Side-chain changes in a nanobody modelled against an AIG1-type G domain-containing protein

The target was an AIG1-type G domain-containing protein from Percomorphaceae, with the sequence: TVKISVVTSGQTFGAHDELLNQLGRKLELLQTDRDRSSVTMLFCPITSRVGSDVEAAMSNLSGTGDQNVILVLMHHTRDPSYSTAGTDWADVYPNVISSVHVLFHESVPGLLTCSQNNMAVDQMLRKL

The starting nanobody, numbered sequentially along its chain, was: QVQLQESGGGLVQPGGSLRLSCAASGSGFSLSIMGWYRQDPGKGRELVALIIGYDKAFYAGSVKGRFTISRDNAKNTVYLEMSSLKPEDTAVYYCNAEADYGHGLIETFWGQGTQVTVSS

Structure prediction before any mutation:
Amino acid sequence: TVKISVVTSGQTFGAHDELLNQLGRKLELLQTDRDRSSVTMLFCPITSRVGSDVEAAMSNLSGTGDQNVILVLMHHTRDPSYSTAGTDWADVYPNVISSVHVLFHESVPGLLTCSQNNMAVDQMLRKL
Amino acid sequence: QVQLQESGGGLVQPGGSLRLSCAASGSGFSLSIMGWYRQDPGKGRELVALIIGYDKAFYAGSVKGRFTISRDNAKNTVYLEMSSLKPEDTAVYYCNAEADYGHGLIETFWGQGTQVTVSS
């Protein structure tokens, strides 16, 4: 059983819940408050520029329980081949243990079906 | 296409200072993030400092308090002011930038690197 807390920094249209459901098929997840969790999952939808959105999300993450963070960058796109690149945020923030990218769109229930989302799930499972 | 050109590396004694510069050239870009990484032979690149937008600077723990990153947006140039240099800071330093072309299109670029050597 892995105790997690869930934080979103913006509108995900249910995509973050689908991601949690996919993880839950492989691991027993127990959603708790941050004080009782070993990992905080921060879901950060990208609405402008990645750097600005990440900085805002991390700065709004409140004090206690911020020990280990999985940062989930959620890119609003219909293109399942969308290539994500850039800064590894685990290098920038000491408390970020993994930074992953997922693709979602408000017109598609849950997450886009694509290899990148499958790889993101695998990356998170390795850290949980 | 964005091109990055580093300068300012060299040989310096322990306790010395250097200023690295990285100029970005090209057209039709907006650089949302610029930063510096360094690499020892046989190891991966390590983040040294990063600046998001104009004023949000981040530093690796090993350089915090000794290095300062800054950015001149009029010249599309990022600087790394390095002080109190130690032999452990010896590495090839690489400039990195993220270009935002709009509509969610982000691309990353690397410079060719500049050698910094700190030795007595």

All structures and effects on binding described here were computed, and none was measured experimentally.

The first design changed S to G at position 32 and L to G at position 50 of the starting nanobody, which served as the reference. The pair was predicted to impair binding severely. Binder S32 in CDR1 had only grazed target R49, while L50 in CDR2 had rested against target V92. With both side chains removed, the nanobody could not be placed reliably. Lost hydrophobic contact or added backbone flexibility could have been responsible.

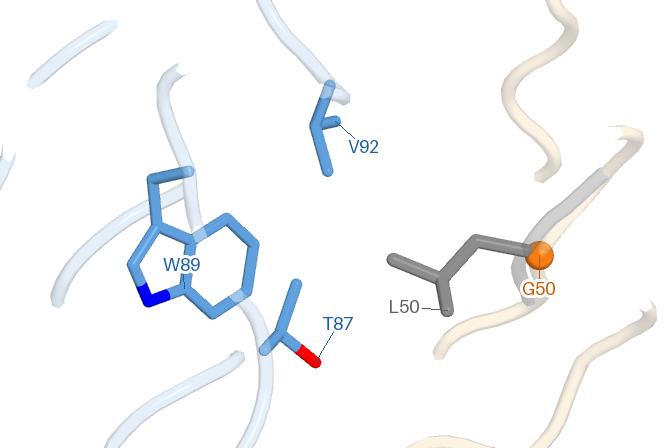
L to G at position 50, overlaid on the earlier pose near target T87, W89 and V92, with the old side chain gray, the new residue orange and target residues blue. Dashes in these pictures mark polar contacts in a single prediction; the text goes by what most predictions agree on, which may be fewer bonds.

Changing S to T at position 32 and D to E at position 100 was predicted to be highly damaging. Binder D100 in CDR3 had lain against target R49, the residue that S32 brushed. Although the changes were conservative, adding a methyl branch and lengthening an acid, no dependable complex emerged, and their effects could not be separated.

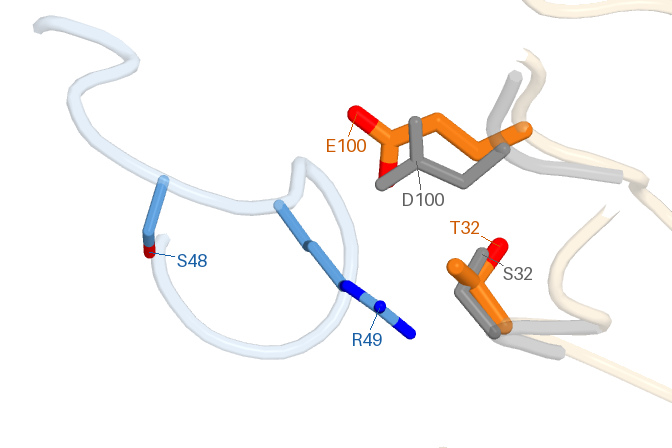
S to T at position 32 and D to E at position 100, with target S48 and R49.

A design with G to T at position 53 was far inferior by the score. This CDR2 glycine had made no lasting contact with the target, yet its replacement left the binding mode uncertain. The loop may have needed a backbone shape, or a lack of bulk, that threonine could not provide.

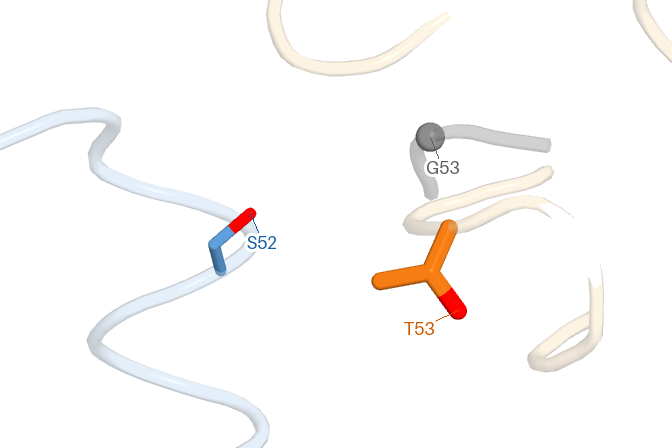
G to T at position 53, with target S52.

H to R at position 103 was predicted to be tolerated, with little net effect. The CDR3 histidine had no persistent partner, whereas the arginine formed a hydrogen bond to target Y82 through its backbone, which requires no particular side chain. The reference was kept.

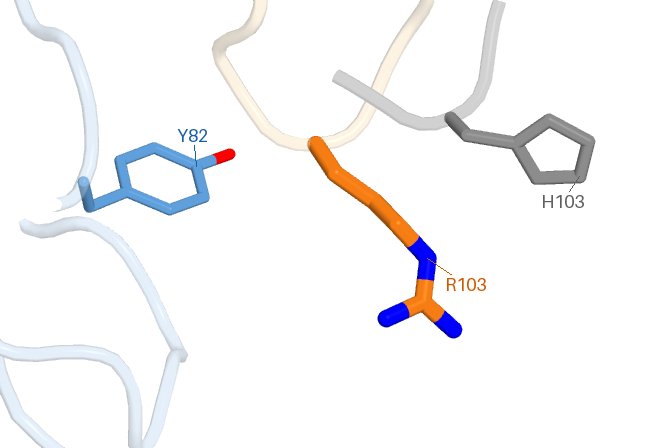
H to R at position 103 beside target Y82, with the earlier nanobody overlaid on the new pose.

With F to R at position 58, the modelled interaction became weaker. Binder F58 in CDR2 had sat against target V92 and Y93, and the arginine design had no well-defined placement. A long, flexible, charged side chain was probably a poor substitute for a flat ring on this largely nonpolar patch.

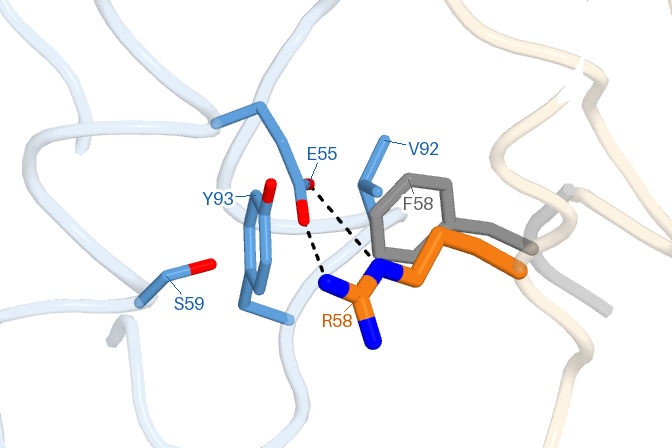
F to R at position 58, with target E55, V92 and Y93.

Combining F to R at position 58 with G to N at position 104 was predicted to impair binding greatly. The backbone of binder G104 had been hydrogen-bonded to target Y82, and again the complex was unresolved. The penalty exceeded that of R58 alone, suggesting that asparagine added a cost, perhaps by crowding or reshaping CDR3.

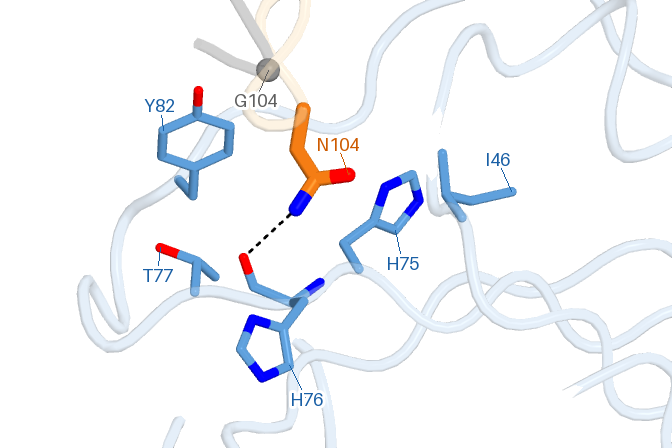
G to N at position 104, with target H75, H76 and Y82.

F to H at position 58 was predicted to improve binding. The histidine preserved the ring contact with target V92 and Y93 and added a hydrogen bond to target E55. Its advantage over both phenylalanine and arginine plausibly came from offering a flat face and a polar nitrogen in one compact side chain. This design became the reference.

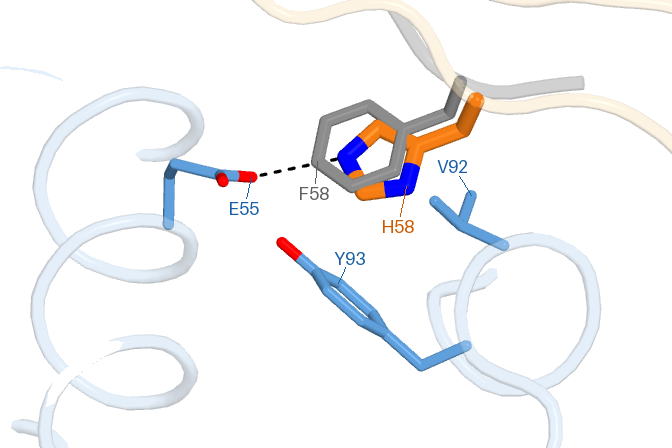
F to H at position 58, with target E55, V92 and Y93.

The next design changed I to M at position 33 and L to F at position 50, and the modelled interaction became much weaker. Binder I33 in CDR1 had leaned on target W89, and L50 on V92. Both replacements were hydrophobic, but no trustworthy pose was found, suggesting that shape mattered as well as nonpolar character at one or both positions.

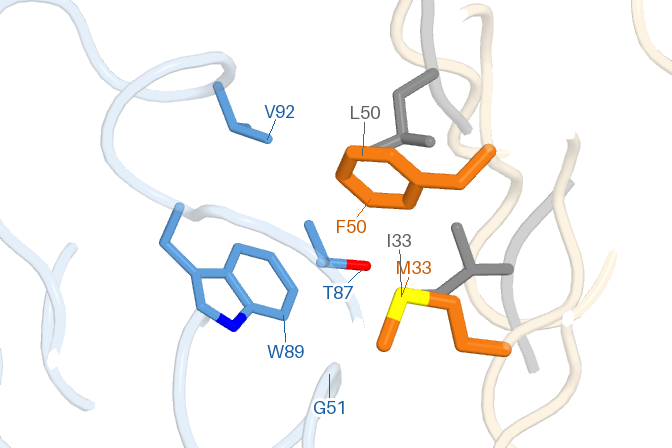
I to M at position 33 and L to F at position 50, with target W89 and V92.

L to F at position 31 together with S to D at position 32 was predicted to be advantageous. Neither side chain at position 31 engaged the target steadily. Binder D32, however, turned the serine's glancing contact with target R49 into close packing and a salt bridge, while binder S30 lost its hydrogen bond to that arginine. Charge pairing was a plausible source of the gain, although an effect of F31 on the loop could not be excluded. Both changes entered the reference.

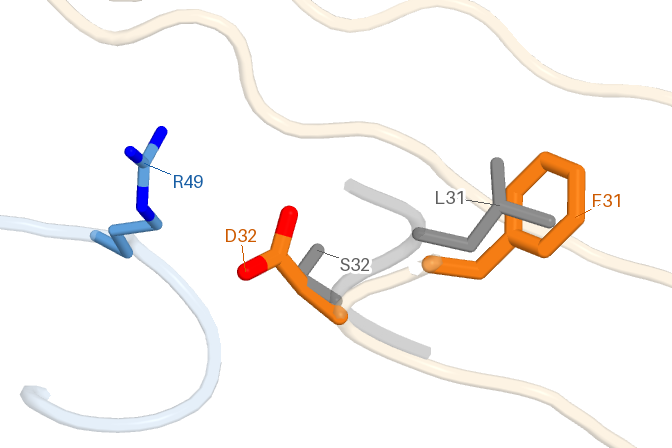
L to F at position 31 and S to D at position 32, with target R49.

Changing L to S at position 50 and Y to A at position 101 gave a design inferior by the score. The small, polar serine lost the leucine's contact with target V92, and binder position 101 had no stable partner before or after. Binder I52 now reached V92 and Y54 hydrogen-bonded to target R49, but R49 lost its salt bridge with D32 and its packing with D100. Either change could have prompted this rearrangement.

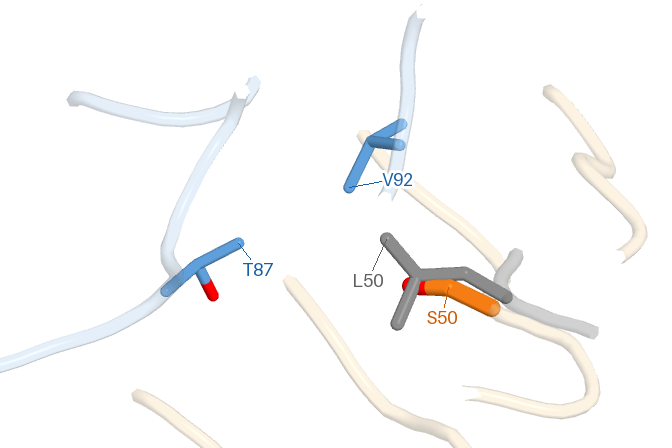
L to S at position 50, with target T87 and V92.

E to L at position 98 with D to T at position 100 was predicted to be damaging. Binder E98 in CDR3 had hydrogen-bonded to the side chain and backbone of target T87, whereas leucine, unable to do so, lay against target V50. T100 retained the aspartate's packing on target R49 and its bond to the V50 backbone, but not its backbone bond to R49. The D32 salt bridge also disappeared. New contacts from binder S30, D32 and I106 apparently did not make up for these losses.

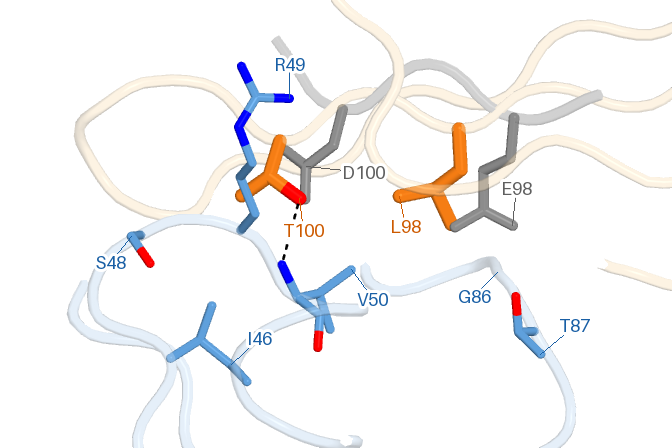
E to L at position 98 and D to T at position 100, with target R49, V50 and T87.

When D to T at position 100 was paired with H to R at position 103, the modelled interaction became stronger. T100 kept the hydrogen bond to the target V50 backbone and packed against both R49 and V50, as suits a hydroxyl flanked by a methyl group. Binder H103 had by now formed a backbone bond to target Y82; R103 instead lay along target H76, hydrogen-bonding to it, including backbone to backbone. Binder G104 switched from Y82 to target H75, and L105 and I52 gained contacts with target S83 and E55, respectively.

The gain came despite loss of the D32 salt bridge. R103 alone had been neutral in an earlier background, so neither change could be credited individually, but the result pointed to L98 as the likelier liability in the preceding design. Both changes were carried into the reference.

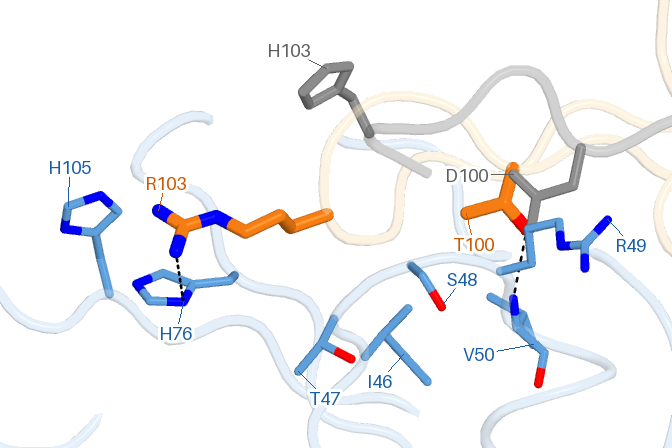
D to T at position 100 and H to R at position 103, with target R49, V50 and H76.

A design with K to N at position 56 and E to Y at position 98 was predicted to impair binding sharply. Binder K56 in CDR2 had rested on the acidic target E55, and E98 had contacted target G86 and bonded to T87. No reliable arrangement remained. As with leucine, losing the carboxylate at position 98 may have been costly, though the shorter, uncharged N56 could also have contributed.

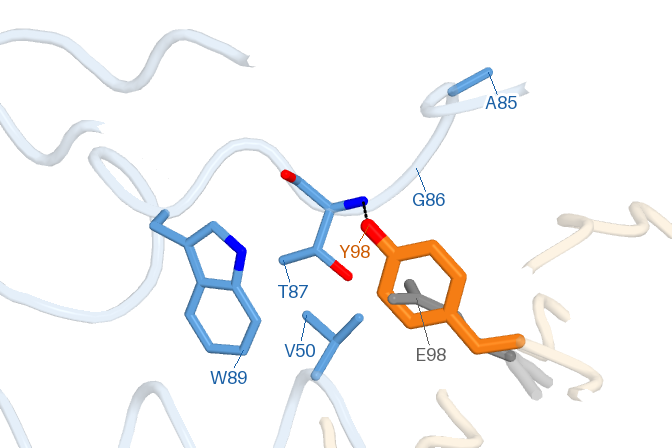
E to Y at position 98, with target G86, T87 and W89.

I to V at position 106 with T to S at position 108 weakened the modelled interaction. Binder I106 in CDR3 had touched target V50, H75 and T84 and made backbone hydrogen bonds to S83; the shorter valine retained only V50. S108 lost the threonine's slight contact with target A85 and G86. Binder R103 gave up its backbone pairing with target H76, while G104 and L105 bonded to target Y82, suggesting that the loop had shifted.

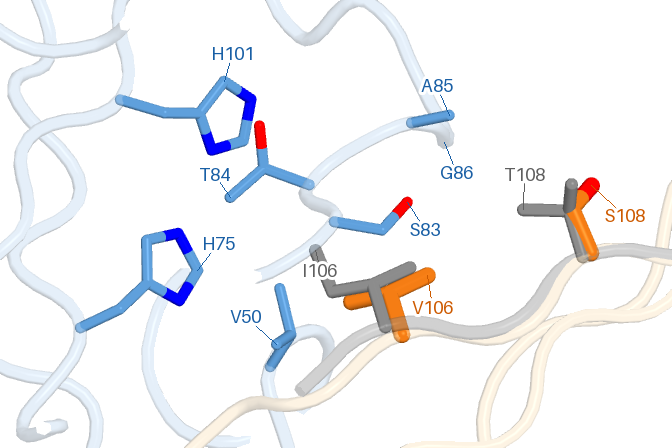
I to V at position 106 and T to S at position 108, with target V50, H75, S83 and T84.

S to D at position 30 with T to S at position 108 left predicted binding essentially unchanged. Binder S30 had no steady partner, whereas D30 formed a salt bridge and a backbone hydrogen bond with target R49. S108 skimmed target A85, L105 gained a bond to target Y82, and I106 lost contact with target H75. Unless D30 masked a cost, S108 was tolerated, implicating V106 in the previous decline. The reference was retained.

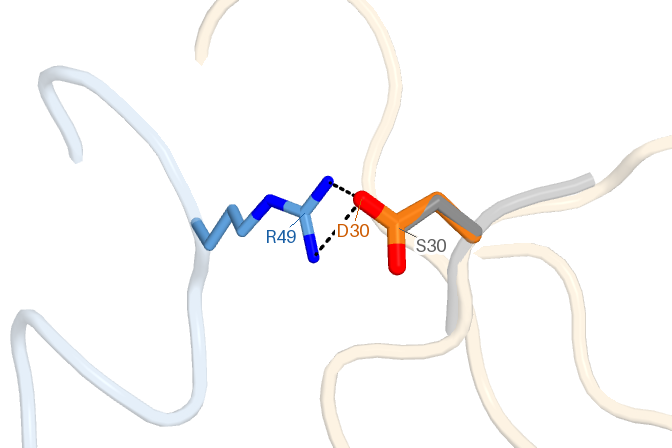
S to D at position 30, with target R49.

The best design overall carried F31, D32, H58, T100 and R103, had a confidently modelled interface, and was far superior to the start by the score. Its sequence was: QVQLQESGGGLVQPGGSLRLSCAASGSGFSFDIMGWYRQDPGKGRELVALIIGYDKAHYAGSVKGRFTISRDNAKNTVYLEMSSLKPEDTAVYYCNAEATYGRGLIETFWGQGTQVTVSS

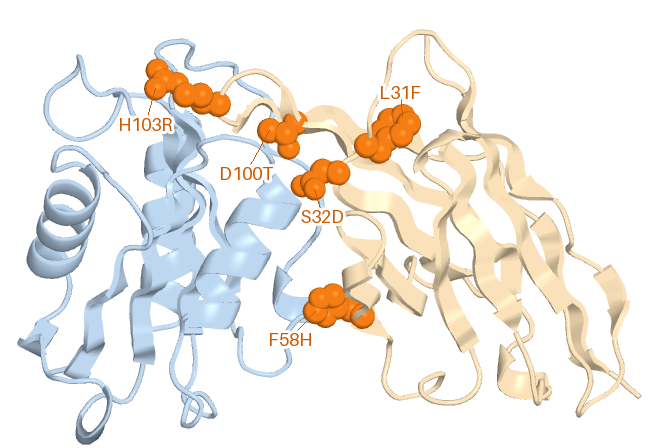
The whole final complex, with the target pale blue, the nanobody pale orange and side chains that differ from the start as orange spheres.

Taken together, the predictions favored aliphatic side chains against target W89 and V92, supplied by binder I33, L50 and I52, with framework L47 beside target D91. They favored histidine at binder position 58, covering target V92 and Y93 while hydrogen-bonding to E55, on which K56 also rested. Around target R49, V50 and G51, the preferred combination was D32 and T100, offering packing and hydrogen bonds to the target backbone; a salt bridge to R49 was neither required nor a guarantee of improvement. In CDR3, the predictions favored the carboxylate of E98 at target T87, R103 along H76, glycine at position 104, L105 on Y82 and S83, and the full reach of I106 across V50, H75 and T84.

The predictions argued against threonine in place of binder G53 and arginine at position 58. Designs that shrank or enlarged L50, replaced E98 with a bulky uncharged residue, put asparagine at position 104 or shortened I106 were also disfavored, although each of these changes was tested only alongside another.